The target is an XkdX family protein from Bacillota, possibly a single domain of it.

Target sequence: MTFKQAFFKIYDRKINAGEITFSQTGIKKDDFTRLCTEEGFVFDEETLEKISVTMKLTEAEKTMLSDTLEKDIVSK

Its site is helical, with aromatic side chains (F8, Y11, F22, F32) alongside charged and small ones (K9, D12, K29, T33, C36, T37). The binder is a 114-residue nanobody, numbered sequentially rather than by an antibody scheme.

Starting sequence: QVQLVESGGGLVQAGGSLRLSCAASGSISHIILWGWYRQAPGKQRELVAAIIHQIGTKYADSVKGRFTLSRDNAKNTVYLQMNSLKPEDTAVYYCNVNTLGDYWGQGTQVTVSS

In silico complex, binder last:
């Protein structure tokens, strides 16, 4: 599972449940666009720390996202 | 499961127009991005135009003012109107929809002759 896939799994669930809106996340539109359109793009640490609060991420959700970032670092 | 059916490609002279269509079949909900990429031989695939959740429509700089992306929700279809076509626009055009899954069409050839 890529970072993009993990993020949108969480995002889509929370948006459709009415738990958050896009504006409440505080994600810059430029960064959101890059996530959608650029292969391999991931949010920087500042944005990740922000959304952990603004999207009310559970510990399981934080782990799901951070696990994808460690896989990006690990070479073959 | 989503299937994308592209149509409208072909051969056209420079300065001409084509309209691409991408019809989605199956269940599509919670669309994050729906649009078009293109790939010319020996080049990397590049974004052409896409409708993106909460952002609106994004165009590649090379096509701004010439291409227009639109969506018909009733027909579950996106259209790419391509005007003032140039030989540089020659490529295979791929429809792409991103939801929780990432779905691609098989591609439609656009060839612009001088």
């Amino acid at each position: 599972m890529t970072f993009k896939q993990a993020f949108f799994k969480i995002y889509d669930r929370k948006i459709n449940a009415g738990e958050i809106t896009f504006s409440q996340t505080g994600i810059k539109k430029d960064d959101f666009t890059r996530l959608c359109t650029e292969e391999g793009f991931v949010f920087d640490e500042e944005t990740l720390e922000k959304i952990s609060v603004t999207m009310k991420l559970t510990e399981a959700e934080k782990t799901m996202l951070s696990d994808t970032l460690e896989k990006d670092i690990v070479s073959k | 499961q989503v299937q994308l059916v592209e149509s409208g490609g072909g051969l056209v002279q420079a300065g001409g127009s084509l309209r691409l269509s991408c019809a989605a079949s199956g269940s599509i909900s919670h669309i994050i991005l729906w649009g078009w990429y293109r790939q010319a031989p020996g080049k990397q695939r590049e974004l052409v135009a896409a409708i993106i959740h909460q952002i609106g429509t994004k165009y590649a700089d090379s096509v701004k003012g010439r291409f227009t992306l639109s969506r018909d929700n009733a027909k579950n279809t996106v259209y790419l109107q391509m005007n003032s076509l140039k030989p540089e626009d020659t490529a295979v055009y791929y429809c792409n929809v991103n939801t929780l899954g990432d779905y691609w069409g098989q591609g439609t050839q656009v060839t612009v002759s001088s």

All structures and binding outcomes are computed estimates, untested by experiment. Each mutant is built on and compared with the template, the best design up to that point. Substitutions always refer to the binder.

## Mutant 1

With I52L, I55V and N98S, predicted binding is far looser than the template's. In the template, CDR2 residue I52 rests against target C36 and I55 against K29 and F32, while N98 in CDR3 grazes K4. The mutant cannot be placed reliably, leaving the cause open.

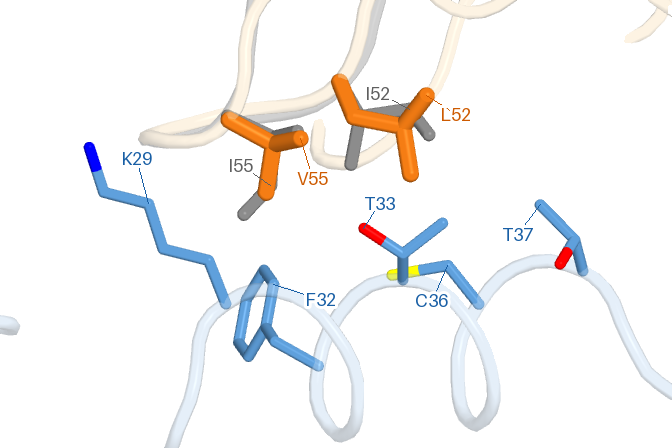
I52L and I55V near target K29, F32 and C36, with old side chains gray, new ones orange and target residues blue. These views use one predicted model apiece and draw its polar contacts as dashes; only those that persist from model to model count as bonds in the text.

## Mutant 2

I32F, H53K and I55V make predicted binding much weaker. In CDR1, the new phenylalanine extends from target F8 to Y11 and D12, but V55 only skims the surface. H53 hydrogen-bonds to target Y11 and lies against Y11 and F32; flexible, charged lysine retains almost none of this, a plausible cause.

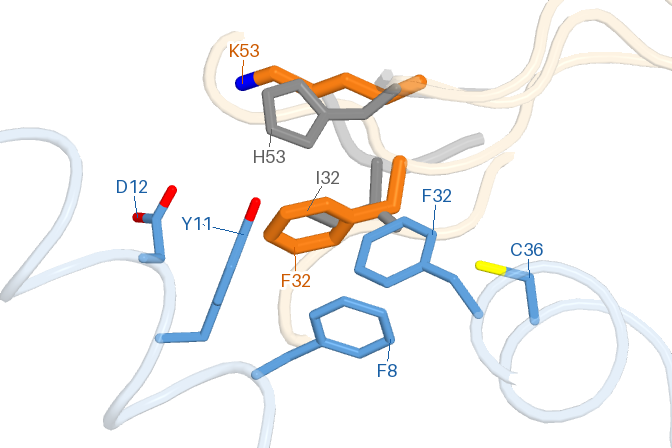
I32F and H53K beside target F8, Y11, D12 and F32.

## Mutant 3

The effect of Q54F, I55V and K58S is a large drop in modeled binding. All alter CDR2, where Q54 meets target F22 and K58 meets T33. No dependable pose emerges to show whether the added ring or the shortened side chains are responsible.

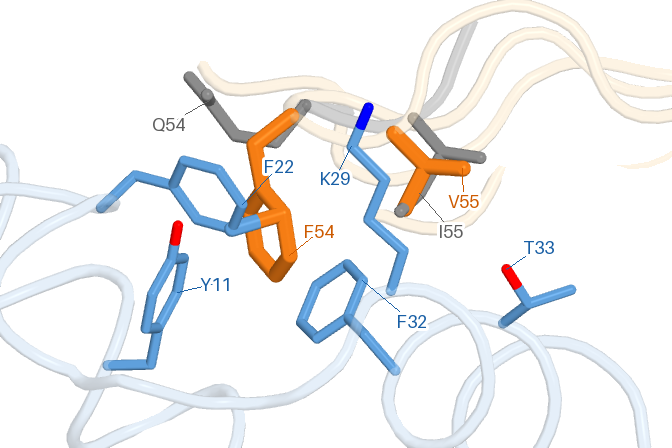
Q54F and I55V near target F22, K29 and F32.

## Mutant 4

The binder with L33F, H53K and L100M is predicted to underperform the template badly. Its pose is uncertain. H53's hydrogen-bonding ring is again removed, but the changes at L33, against target C36, and CDR3's L100, against K9 and D12, may also contribute.

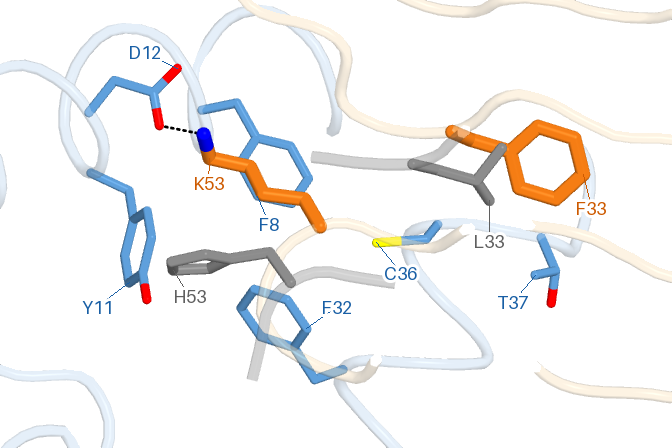
L33F and H53K near target Y11, F32 and C36.

## Mutant 5

In the presence of I32A, I52W and L100G, modeled binding appears greatly diminished. No trustworthy pose results. Alanine and glycine remove hydrophobic surface facing target F8, K9 and D12, and tryptophan may be too bulky beside C36.

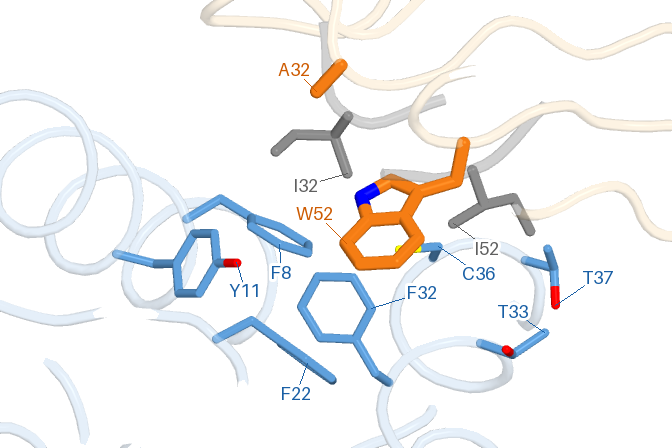
I32A and I52W, laid onto the template's pose, near target F8, F32 and C36.

## Mutant 6

Predicted binding by the H30L, K58Q and L100A mutant surpasses the template's. In CDR1, L30 trades histidine's hydrogen bond to target D12 and contact with N16 for packing against Y11, D12 and I15. Binder I32 also reaches Y11. Q58 leaves target T33, and A100 keeps only K9. Better hydrophobic cover around Y11 may outweigh these losses. This mutant becomes the template.

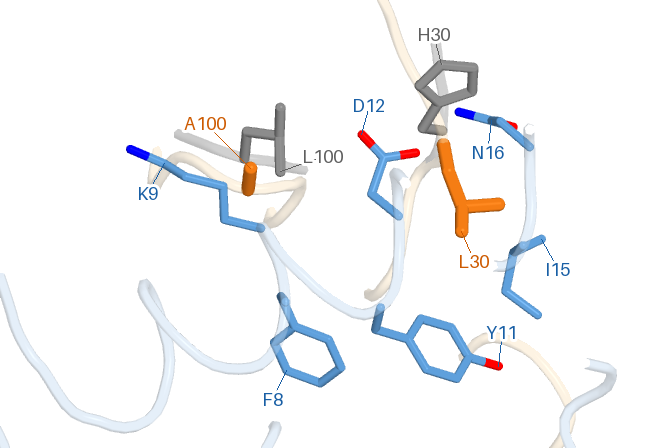
H30L and L100A beside target K9, Y11, D12 and I15.

## Mutant 7

With I32F, H53K and A100L, predicted binding is far looser, and the complex cannot be modeled with confidence. Two substitutions enlarge side chains facing target F8 and K9. The third again sacrifices H53's hydrogen bond to target Y11, making it the recurring suspect.

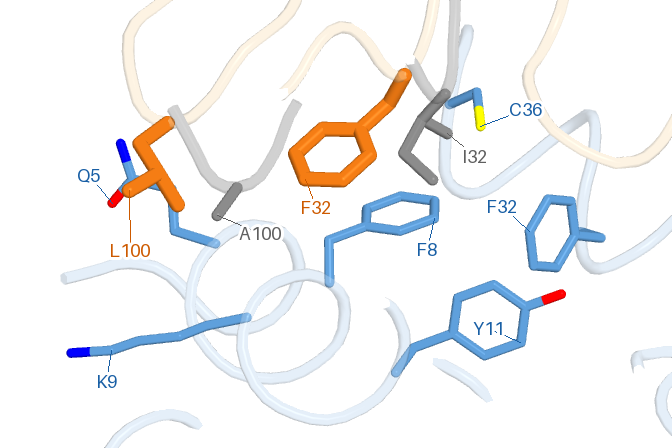
I32F and A100L near target F8, K9, Y11 and F32.

## Mutant 8

I32F, N98S and D102S make predicted binding stronger. Binder F32 meets the same target residues as isoleucine, F8, Y11 and F32, but its ring may fill this aromatic cluster better. Neither CDR3 serine holds a steady contact. Binder L33 gains target T37, while L30 loses I15 and I52 loses F32. All three substitutions enter the template.

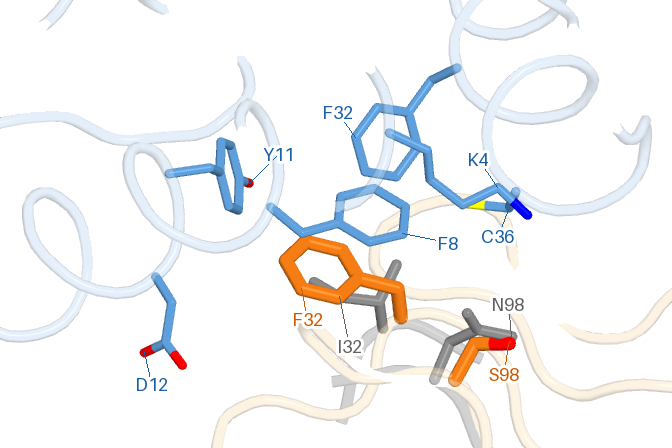
I32F and N98S near target K4, F8, Y11 and F32.

## Mutant 9

The effect of S29G, I55V and A100L is to boost modeled binding. The restored L100 now lies against target F8 and D12, whereas alanine touched K9, possibly extending the hydrophobic core. V55 retains target K29 and F32, G29 gives up a faint contact with D12, and Q58 gains T33. The mutant becomes the template, showing that I55V, present in earlier weak mutants, is tolerated here.

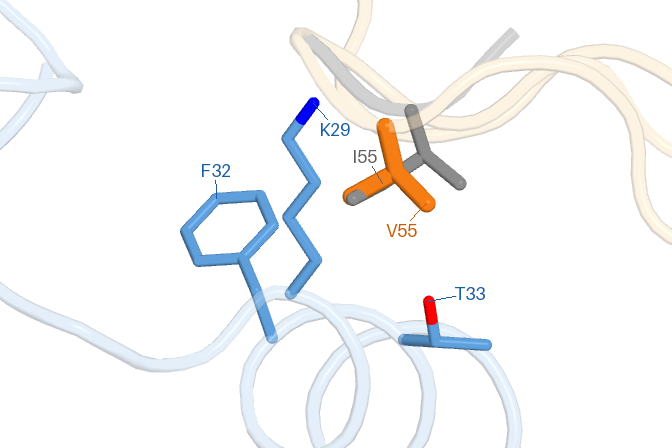
I55V beside target K29, F32 and T33.

## Mutant 10

The binder with I52M, H53M and L100M is predicted to fall far short of the template. The pose shifts: M52 moves from target T33 and C36 to K29 and F32, and M100 exchanges D12 for K9. M53 loses the hydrogen bond to target Y11, and binder L30 and F32 also leave that ring. Flexible methionines seem unable to hold the original arrangement.

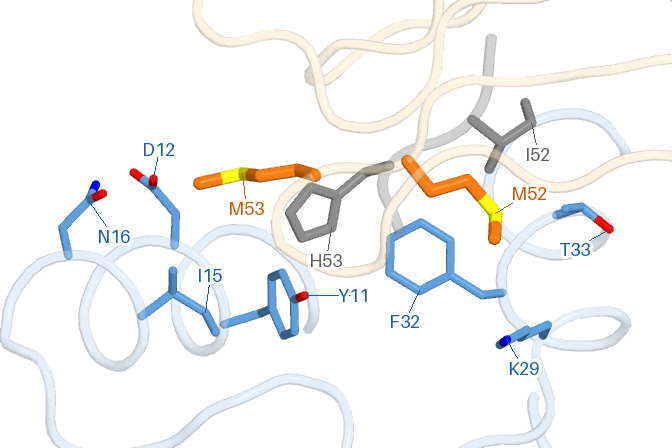
I52M and H53M near target Y11, K29, F32 and T33.

## Mutant 11

In the presence of L30I, I52T and H53V, modeled binding appears sharply diminished. No reliable pose is found. Valine cannot reproduce histidine's hydrogen bond to target Y11, and threonine offers T33 and C36 less hydrophobic surface; either could matter.

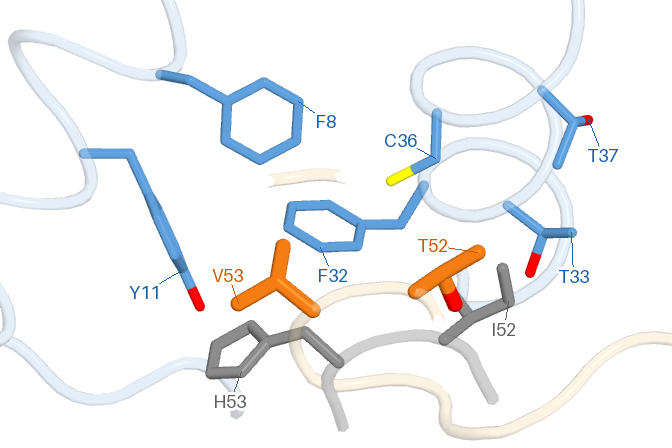
I52T and H53V near target Y11, F32, T33 and C36.

## Mutant 12

Predicted binding by the L30I, L33A and L100F mutant trails the template's. I30 keeps target Y11 and D12, adding I15 and a backbone hydrogen bond to D12. However, A33 loses target T37 and scarcely reaches C36, while F100 exchanges F8 and D12 for K9. The lost hydrophobic packing probably outweighs the gains.

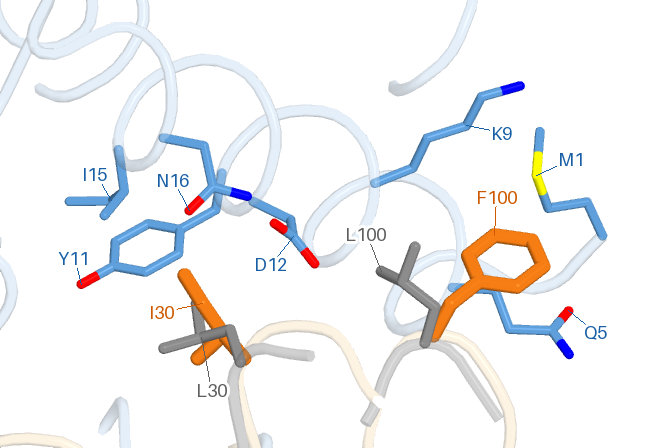
L30I and L100F beside target K9, Y11, D12 and I15.

## Mutant 13

With L30I, F32L and V55L, predicted binding is much looser. I30 preserves its predecessor's contacts and L55 adds target T33, but L32 keeps only F8, losing Y11 and F32. Binder L47, Q58 and L100 also lose contacts, although S98 gains a hydrogen bond to target K4. Poorer filling of the aromatic cluster is a likely contributor.

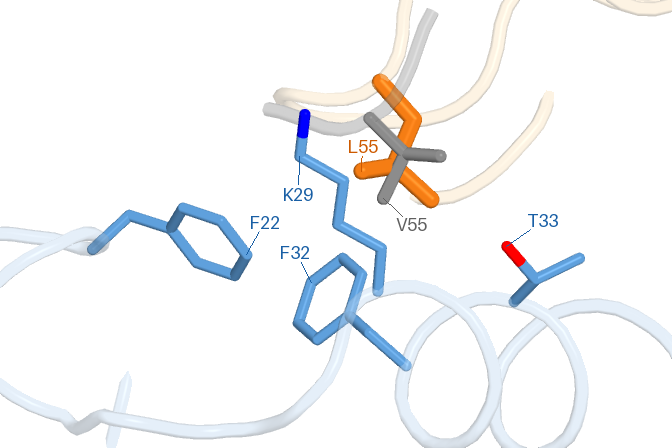
V55L beside target F22, K29, F32 and T33.

## Mutant 14

F32W, T99P and L100V make predicted binding far weaker. W32 keeps the aromatic contacts and adds a hydrogen bond to target D12, but binder L30 and H53 lose Y11, including the histidine's hydrogen bond. The larger ring may crowd them out. V100 retains only target F8, and proline, which loses threonine's light contact with F8, may distort CDR3.

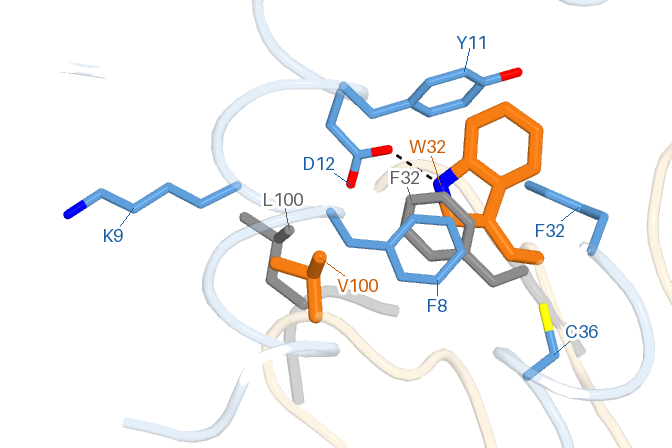
F32W and L100V beside target F8, Y11, D12 and F32.

## Mutant 15

The effect of V55L, T99H and L100I is to reduce modeled binding. L55 adds target F22 and T33, H99 brushes F8 and D12, and I100 keeps F8 while swapping D12 for Q5 and K9. Binder Y37 gains a hydrogen bond to the backbone of target T37. These broader contacts do not explain the decline.

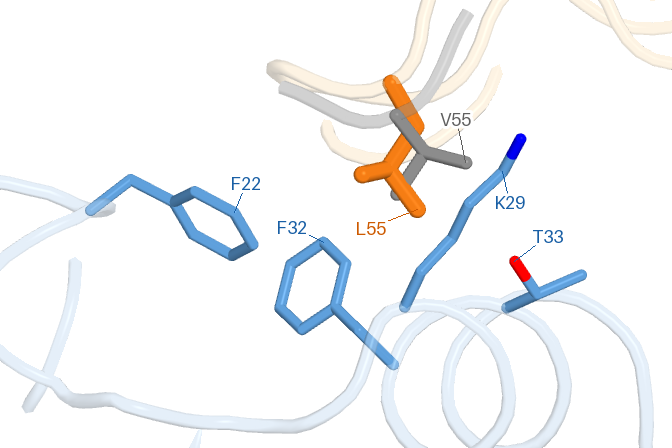
V55L near target F22, K29, F32 and T33.

## Mutant 16

The binder with F32I, Q54G and Q58L is predicted to underperform the template. L58 keeps target T33, but I32 loses target F32 and G54 hardly reaches F22. Binder H53 also loses target F32, while L33 and L47 leave T37. The smaller side chains may loosen the fit despite new contacts by binder L30 and I52.

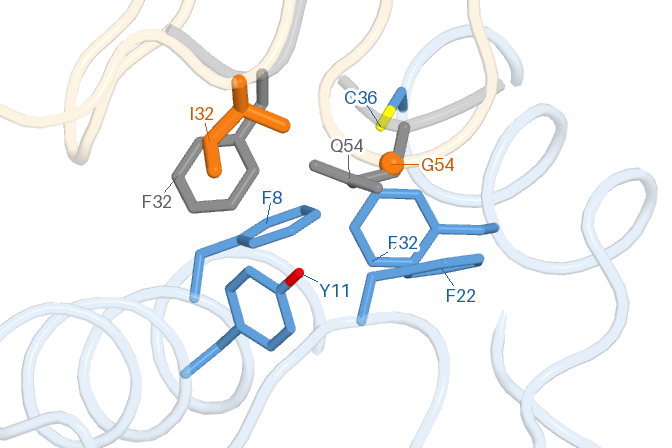
F32I and Q54G near target F8, Y11, F22 and F32.

## Final design and target preferences

Mutant 9 is the best design overall, with a confidently modeled interface and predicted binding far stronger than at the start. It carries S29G, H30L, I32F, I55V, K58Q, N98S and D102S.

Final sequence: QVQLVESGGGLVQAGGSLRLSCAASGSIGLIFLWGWYRQAPGKQRELVAAIIHQVGTQYADSVKGRFTLSRDNAKNTVYLQMNSLKPEDTAVYYCNVSTLGSYWGQGTQVTVSS

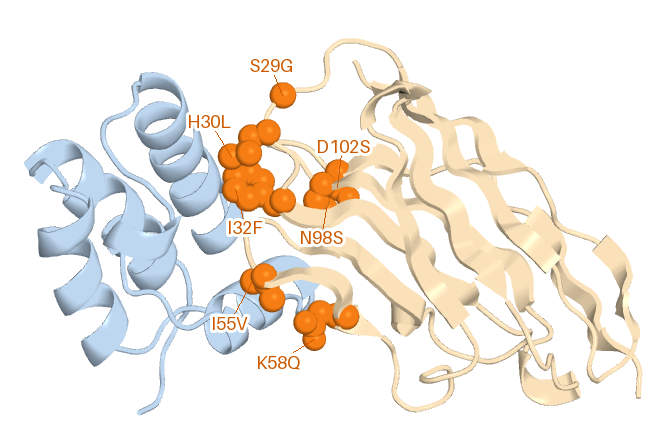
The final complex, with the target pale blue, the binder pale orange and side chains that differ from the start as orange spheres.

Because substitutions always come in groups, individual preferences are inferred. The predictions favor close coverage of target F8, Y11 and F32. Phenylalanine at binder position 32 spans this cluster, flanked by leucines at 30, against target Y11 and D12, and at 100, against F8 and D12. Binder H53 supplies a compact ring that hydrogen-bonds to target Y11; every mutant replacing it fares much worse.

Elsewhere, the predictions favor moderately sized aliphatic side chains: binder I52, L33 and framework L47 over target T33, C36 and T37, and V55 against K29 and F32. The glutamines at binder positions 54 and 58 reach target F22 and T33, respectively.

The models argue against replacing binder H53 or I52, against leucine or tryptophan at position 32, and against trimming positions 33 or 54. Extra contacts or hydrogen bonds are not enough to improve predicted binding, particularly when the fit around target Y11 is lost.